Student: The target is a DUF6933 domain-containing protein from Algoriphagus: MSTQIYVSKKLEKLIKNYITPSGSTENTGILGKWNATVFFTSGRKNWLLYNPKTHYSLILENLSAKDLPNIREMIAEELQLQLTVDGIDATQEQVNWLMDEINFLPTDADRSATAHINQLLYIIEFHQHPEYYKSLAELNFDLNDRIFSLDGSSRFTQLTKPKEQMKKILGVYLASSQDKPINPSQLN

The starting nanobody, numbered sequentially, is: QVQLQESGGGLVQAGGSLRLSCAASGSLSGLIGIGWYRQAPGKQRELVAAITFGGYKLYANSVKGRFTISRDNAANTVYLQMNSLKPEDTAVYYCNVPLNVGDDKVEEYWGQGTQVTVSS

Modelled complex:
Amino acid sequence: MSTQIYVSKKLEKLIKNYITPSGSTENTGILGKWNATVFFTSGRKNWLLYNPKTHYSLILENLSAKDLPNIREMIAEELQLQLTVDGIDATQEQVNWLMDEINFLPTDADRSATAHINQLLYIIEFHQHPEYYKSLAELNFDLNDRIFSLDGSSRFTQLTKPKEQMKKILGVYLASSQDKPINPSQLN
Amino acid sequence: QVQLQESGGGLVQAGGSLRLSCAASGSLSGLIGIGWYRQAPGKQRELVAAITFGGYKLYANSVKGRFTISRDNAANTVYLQMNSLKPEDTAVYYCNVPLNVGDDKVEEYWGQGTQVTVSS
Repeated sequence: MSTQIYVSKKLEKLIKNYITPSGSTENTGILGKWNATVFFTSGRKNWLLYNPKTHYSLILENLSAKDLPNIREMIAEELQLQLTVDGIDATQEQVNWLMDEINFLPTDADRSATAHINQLLYIIEFHQHPEYYKSLAELNFDLNDRIFSLDGSSRFTQLTKPKEQMKKILGVYLASSQDKPINPSQLN
Repeated sequence: QVQLQESGGGLVQAGGSLRLSCAASGSLSGLIGIGWYRQAPGKQRELVAAITFGGYKLYANSVKGRFTISRDNAANTVYLQMNSLKPEDTAVYYCNVPLNVGDDKVEEYWGQGTQVTVSS
């Protein structure tokens, strides 16, 4: 299973040696692609990953060049942690299968994903002020608990949360693979 | 180009209410959110409330429970309902619109400001 993570121009500059040229465009995982960027808090580098299919996001805090050899494992570990916090019971082995063969690619210029990332960064930046401070760990939970509209309308039937969309997509996979992960394509 | 039309300021007695409006027009491609800032004499401009394009609402702690931000997507208009007003809410209130204009660049547009005066 291959997971494609399309990185912003800002992030690409920081991880040039880890970028796979655009040769494989197929995402075979049930979560689909991710889009990612870098942002800074108090001089520290952090990554924001966004999954367009679920609107789920992940924050990896305080990254430096020495973390890059292990970055794929760190992403999978952070996903497993956030799924647990959101009440989605997944083992590290199951998450490692969901995020297998991570490739970092130059931006795919997805304007919708960029718009969503920018609103998340705006929320994160707001909460860096001392008077309304939230830690990045707290924001990691809060961003996936936010209400959004599936179709852009205010109709209550279209309102949901990123964590609920993640639960929905993972429900069949996790139920059938509690002890052993299976290839998500076999669930189709 | 983005143009912002603010309205709804004025003089009100403590405990009263006002509703500010910010109508945005022009090219809004890349809209990140619409926010209200305020600046009292001799103080720095501070965020009061904001709403993202996706509808997420942000409030300064000093106004939580008293102020409500809302948006009319059809009119590209954001409202700030200000209840239980206090003399310390006296300031010029500014509408702010950040846009992503490509290549991770953000441009911010500001309104002219509307005066809110709360008397005791």

Tutor: All structures and binding effects here are computed by a model, not measured.

Student: What happens with G35L, T52A and D104R together?

Tutor: The modelled interface deteriorates sharply, leaving no reliable pose. In the starting design, our reference, T52 in CDR2 hydrogen-bonds to target Q119 and packs against Q119, Y122 and I123. Alanine cannot make that bond. Arginine at CDR3 position 104 might repel target K10, while G35 has no steady contact. Their effects cannot be separated.

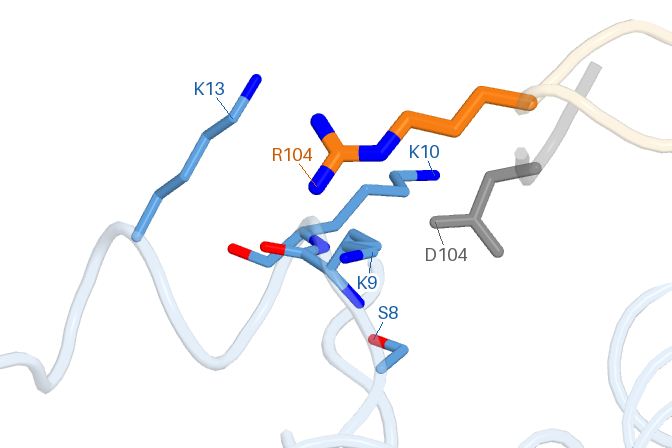
D104R overlaid on the earlier pose near target K9 and K10, with the old side chain gray, the new orange and target residues blue. The close-ups each come from a single predicted structure, whose polar contacts are dashed; only those that persist from model to model count as bonds in the text.

Student: And V101S, in CDR3?

Tutor: It is strongly disfavored by the calculation, with no dependable pose. Binder V101 has no steady target contact, so contacts don't explain this.

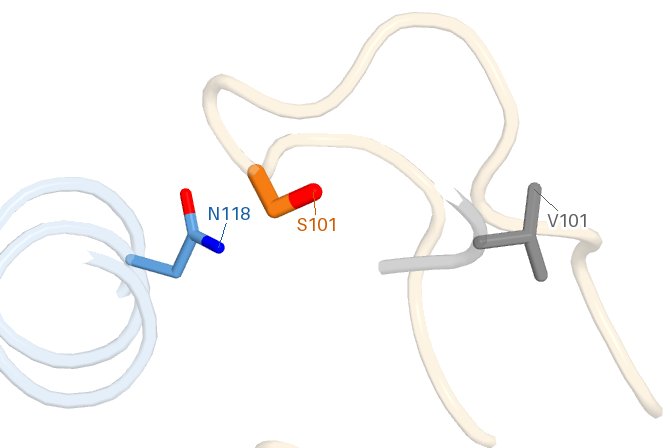
V101S overlaid on the earlier pose near target N118.

Student: What about F53L, in CDR2?

Tutor: The modelled interface deteriorates. Phenylalanine rests against target A115, H116 and Q119, whereas leucine reaches only Q119. Binder I32 gains contact with Q119, apparently too little to compensate.

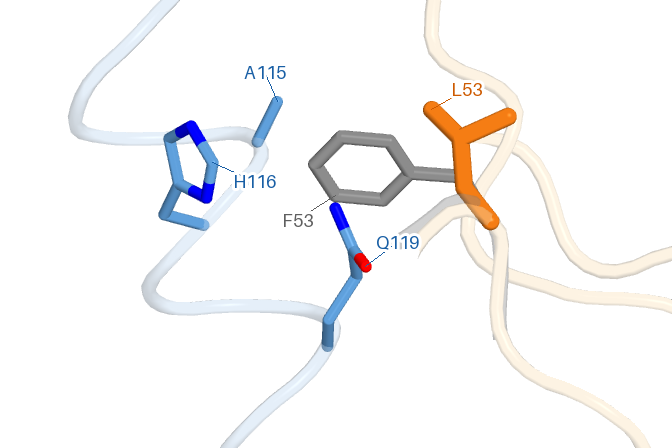
F53L beside target A115, H116 and Q119.

Student: How do T52D, Y59M and D104E fare?

Tutor: The calculation heavily disfavors them, and the pose becomes uncertain. Aspartate at binder position 52 may put a charge against target Y122 and I123. However, the substitutions at Y59, which grazes target F126, and at D104 could also contribute.

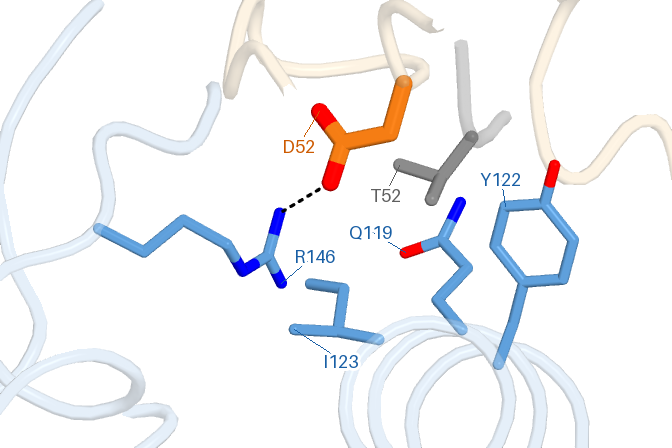
T52D with target Q119, Y122, I123 and R146.

Student: What does I32E do in CDR1?

Tutor: It causes a large deterioration, with no trustworthy pose. Isoleucine packs against target N118 and Y122, and a charged side chain probably pays too much to shed its water there.

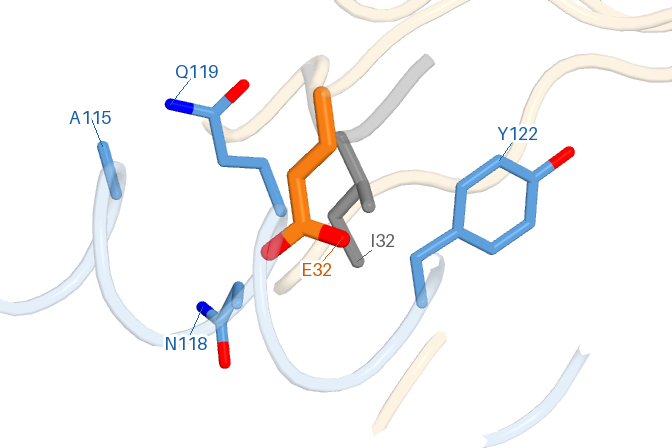
I32E overlaid on the earlier pose near target N118 and Y122.

Student: And L58Y, in CDR2?

Tutor: This variant is strongly disfavored, and the model cannot place it reliably. Leucine fits against target Y122, I123 and F126. A larger, rigid ring may suit that hydrophobic patch less well.

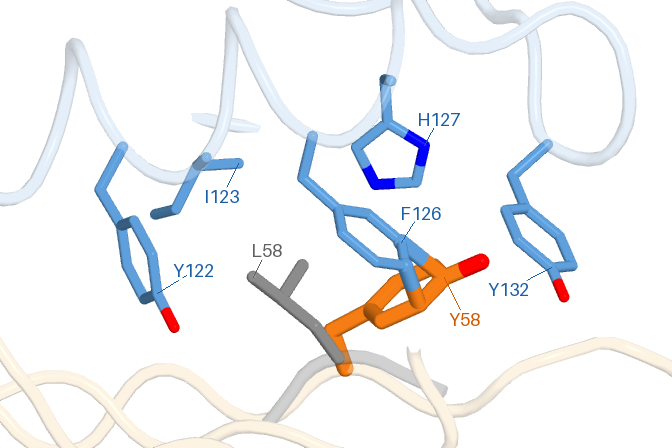
L58Y beside target Y122, I123 and F126.

Student: What about G35F, F53Y and D104E?

Tutor: The modelled interface deteriorates greatly, and no convincing pose remains. Binder position 53 gains a hydroxyl near target A115, H116 and Q119, position 35 gains bulk, and position 104 lengthens near target K10. None is isolated as the cause.

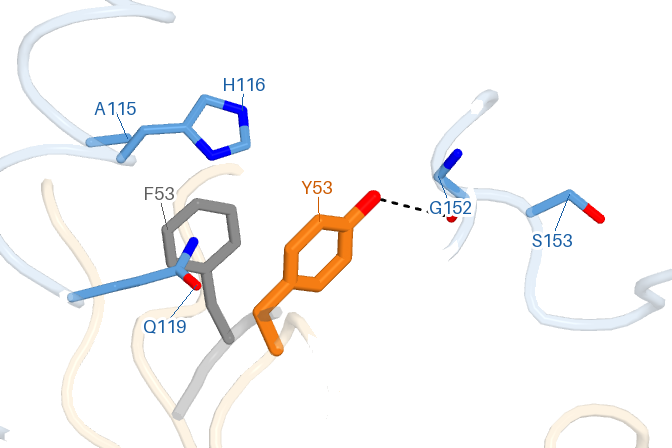
F53Y with target A115, H116 and Q119.

Student: How does T52S fare?

Tutor: It is heavily disfavored, with no settled pose. Serine keeps a hydroxyl that could bond to target Q119, but lacks threonine's methyl group. That suggests packing or side-chain orientation matters here.

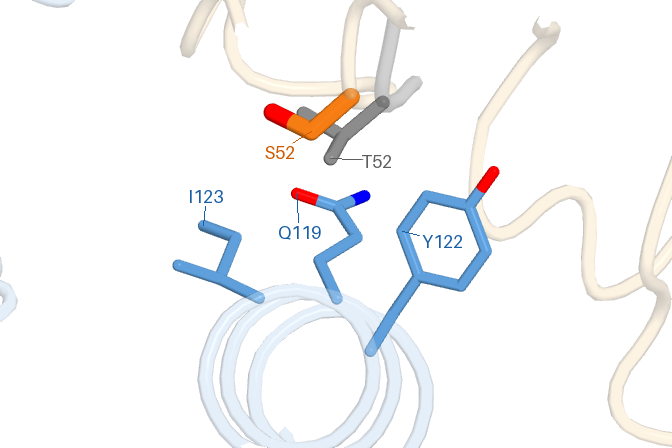
T52S beside target Q119, Y122 and I123.

Student: And Y56N, P98T and D104I together?

Tutor: The modelled interface deteriorates severely, leaving the pose unresolved. Binder Y56 gives up a ring that lies against target I123 and R146, a plausible cost. But CDR3 also loses a rigid proline skimming target Y122 and an acid beside target K10.

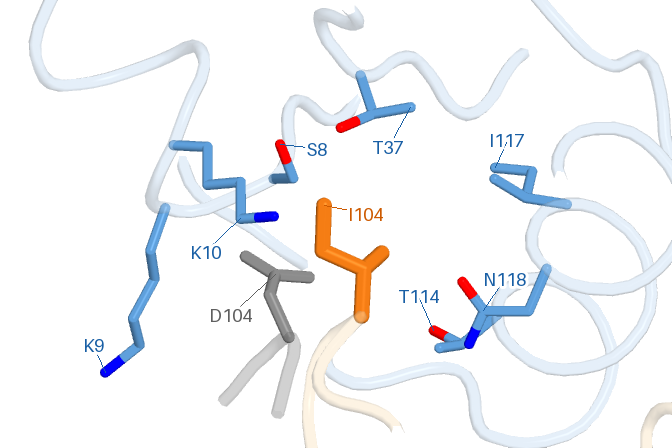
D104I with target K9, K10 and T114.

Student: What follows from G35V, F53D and L58A?

Tutor: A large deterioration, without a credible pose. Binder F53 loses the ring that covers target A115, H116 and Q119, while L58 shrinks at the Y122, I123 and F126 patch. Lost packing may contribute, as may added bulk at 35.

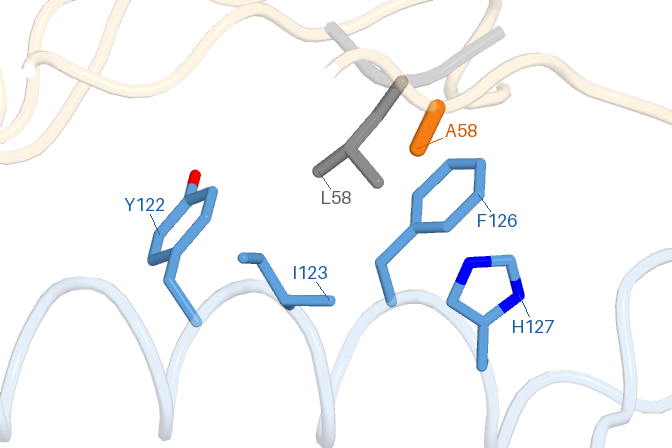
L58A beside target Y122, I123 and F126.

Student: What does G54D do in CDR2?

Tutor: The modelled interface improves, and this variant becomes the reference. Glycine offers only a backbone hydrogen bond to target Q119. Aspartate keeps it, adds another bond to Q119, packs against Q119 and F148, and forms a salt bridge with R146. Its backbone also bonds to that of target S149. The acid seems well matched to this polar, positively charged spot.

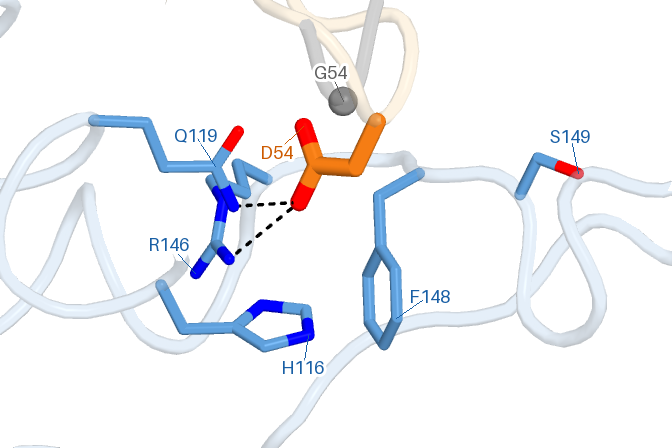
G54D with target Q119, R146, F148 and S149.

Student: And adding G30D, in CDR1?

Tutor: It is disfavored relative to the new reference. Glycine has no steady contact, whereas aspartate forms a salt bridge with target R111, and binder N100 gains a hydrogen bond to target N118. Those gains don't explain the outcome; perhaps the loop needs glycine's flexibility.

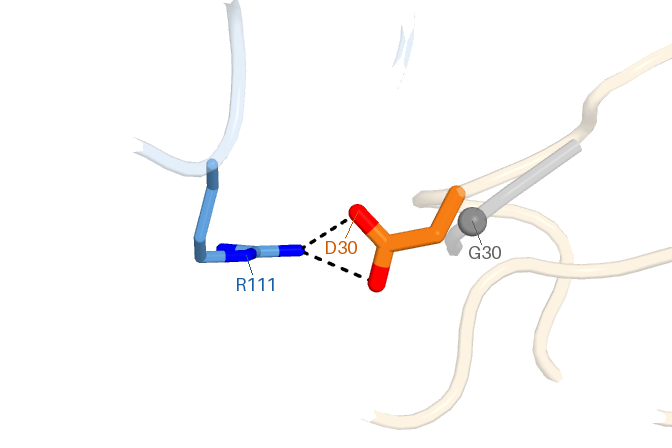
G30D beside target R111.

Student: What about F53G, P98K and D103S?

Tutor: The calculation favors them, so all three join G54D in the reference. Binder G53 only brushes target Q119, K98 packs against Y122 as the reference's proline does, and S103 gives up a salt bridge with K9, merely grazing T114. Binder T52 and D54 each lose a hydrogen bond to Q119, while L31 gains one through its backbone. Binder N100 trades packing on target N118 for a hydrogen bond. The loops may settle differently, but no single substitution can take the credit.

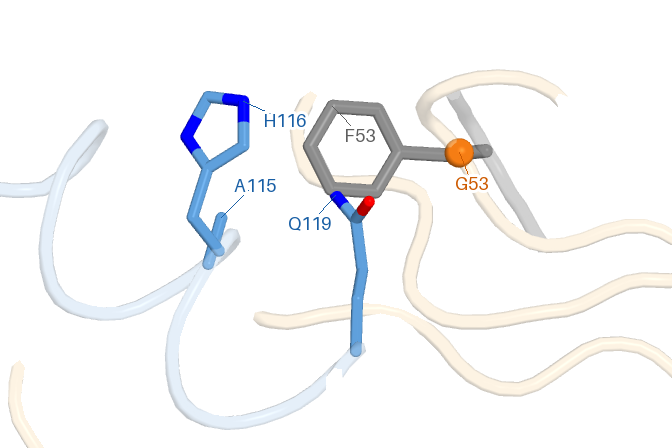
F53G with target A115, H116 and Q119.

Student: How do L31V, T52S and D104Q compare?

Tutor: The modelled interface deteriorates. Binder V31 keeps the backbone bond to target Q119, and position 104 still hardly touches K9. S52 packs against target I123 but no longer Q119. Binder D54 loses its Q119 packing and S149 bond, and N61 its packing on Y132, although L58 gains target H127. This fits the earlier preference for threonine without isolating it.

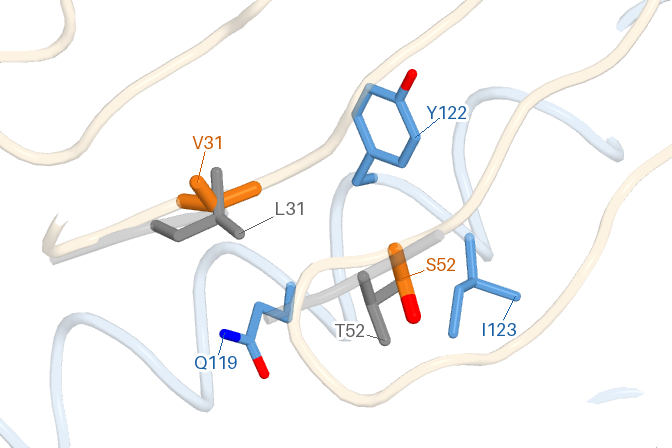
T52S and L31V with target Q119, Y122 and I123.

Student: And N100L, in CDR3?

Tutor: It is favored by the calculation and joins the reference. Asparagine touches target A115 and hydrogen-bonds to N118. Leucine gives up that bond but packs against R111, T114 and A115, while the backbones of binder L100 and G102 both bond to R111. Leucine probably suits the nonpolar parts of those side chains.

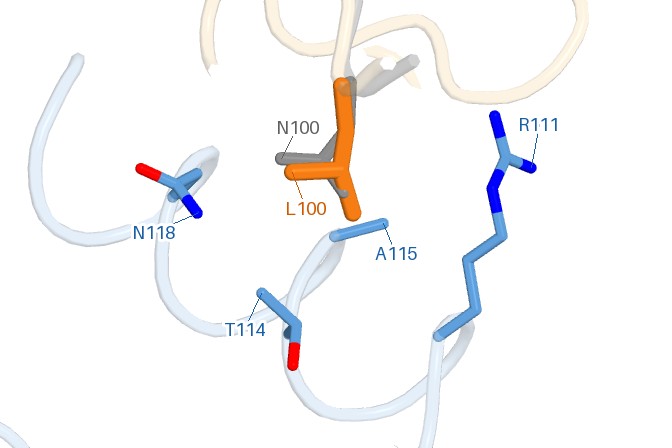
N100L beside target R111, T114, A115 and N118.

Student: What about L58Y, Y59K and D104E?

Tutor: The modelled interface deteriorates sharply, so the reference stands. Binder Y58 keeps leucine's packing on target Y122 and F126, adds I123, and bonds to the Y122 backbone. Position 59 still just grazes F126. E104, replacing a barely engaged aspartate, packs against target K9 and bonds to its backbone. These extra contacts don't explain the decline, though L58Y is also disfavored alone.

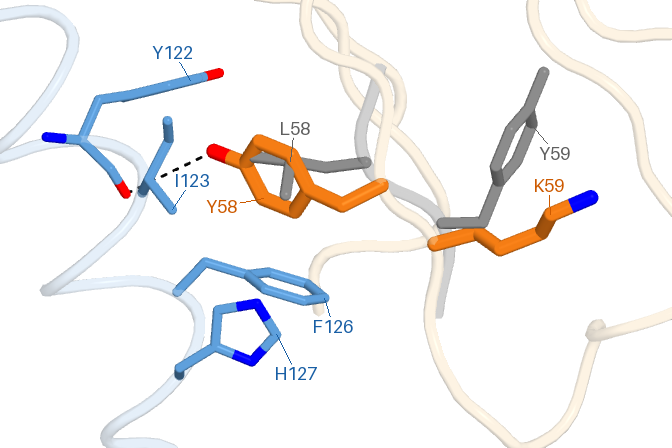
L58Y and Y59K with target Y122, I123 and F126.

Student: Which design comes out best overall?

Tutor: The one carrying F53G, G54D, P98K, N100L and D103S. Its modelled interface is confident and greatly improved over the start: QVQLQESGGGLVQAGGSLRLSCAASGSLSGLIGIGWYRQAPGKQRELVAAITGDGYKLYANSVKGRFTISRDNAANTVYLQMNSLKPEDTAVYYCNVKLLVGSDKVEEYWGQGTQVTVSS

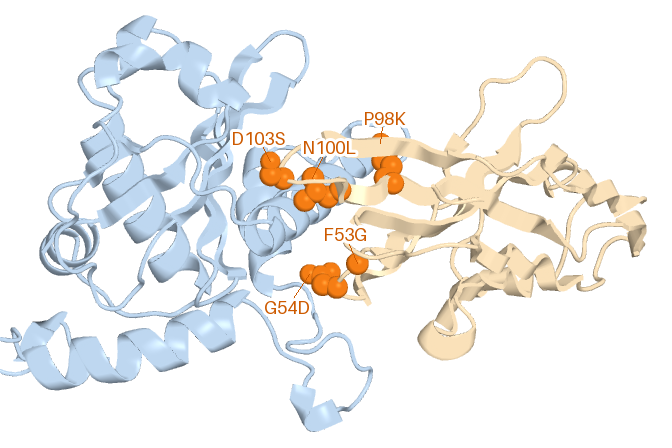
The final complex, with the target pale blue, the binder pale orange and side chains that differ from the start as orange spheres.

Student: So what does this target want from a binder?

Tutor: The predictions favor snug, largely nonpolar packing along the target helix bearing Q119, Y122, I123 and F126. That means isoleucine at binder position 32, threonine at 52 and leucine at 58, supported by L47, A50 and Y56. Framework A60 and N61 meet target Y132.

On either side, they favor aspartate at binder position 54, facing target R146, and leucine at 100, against R111, T114 and A115. Binder S29 and the CDR3 backbone hydrogen-bond to R111. Glycine at 53, lysine at 98 and serine at 103 are supported only as a set.

They disfavor an acid at binder position 30 or 32, serine at 52 or 101, tyrosine at 58 and, in the starting design, leucine at 53. An added salt bridge or hydrogen bond does not by itself guarantee better predicted binding.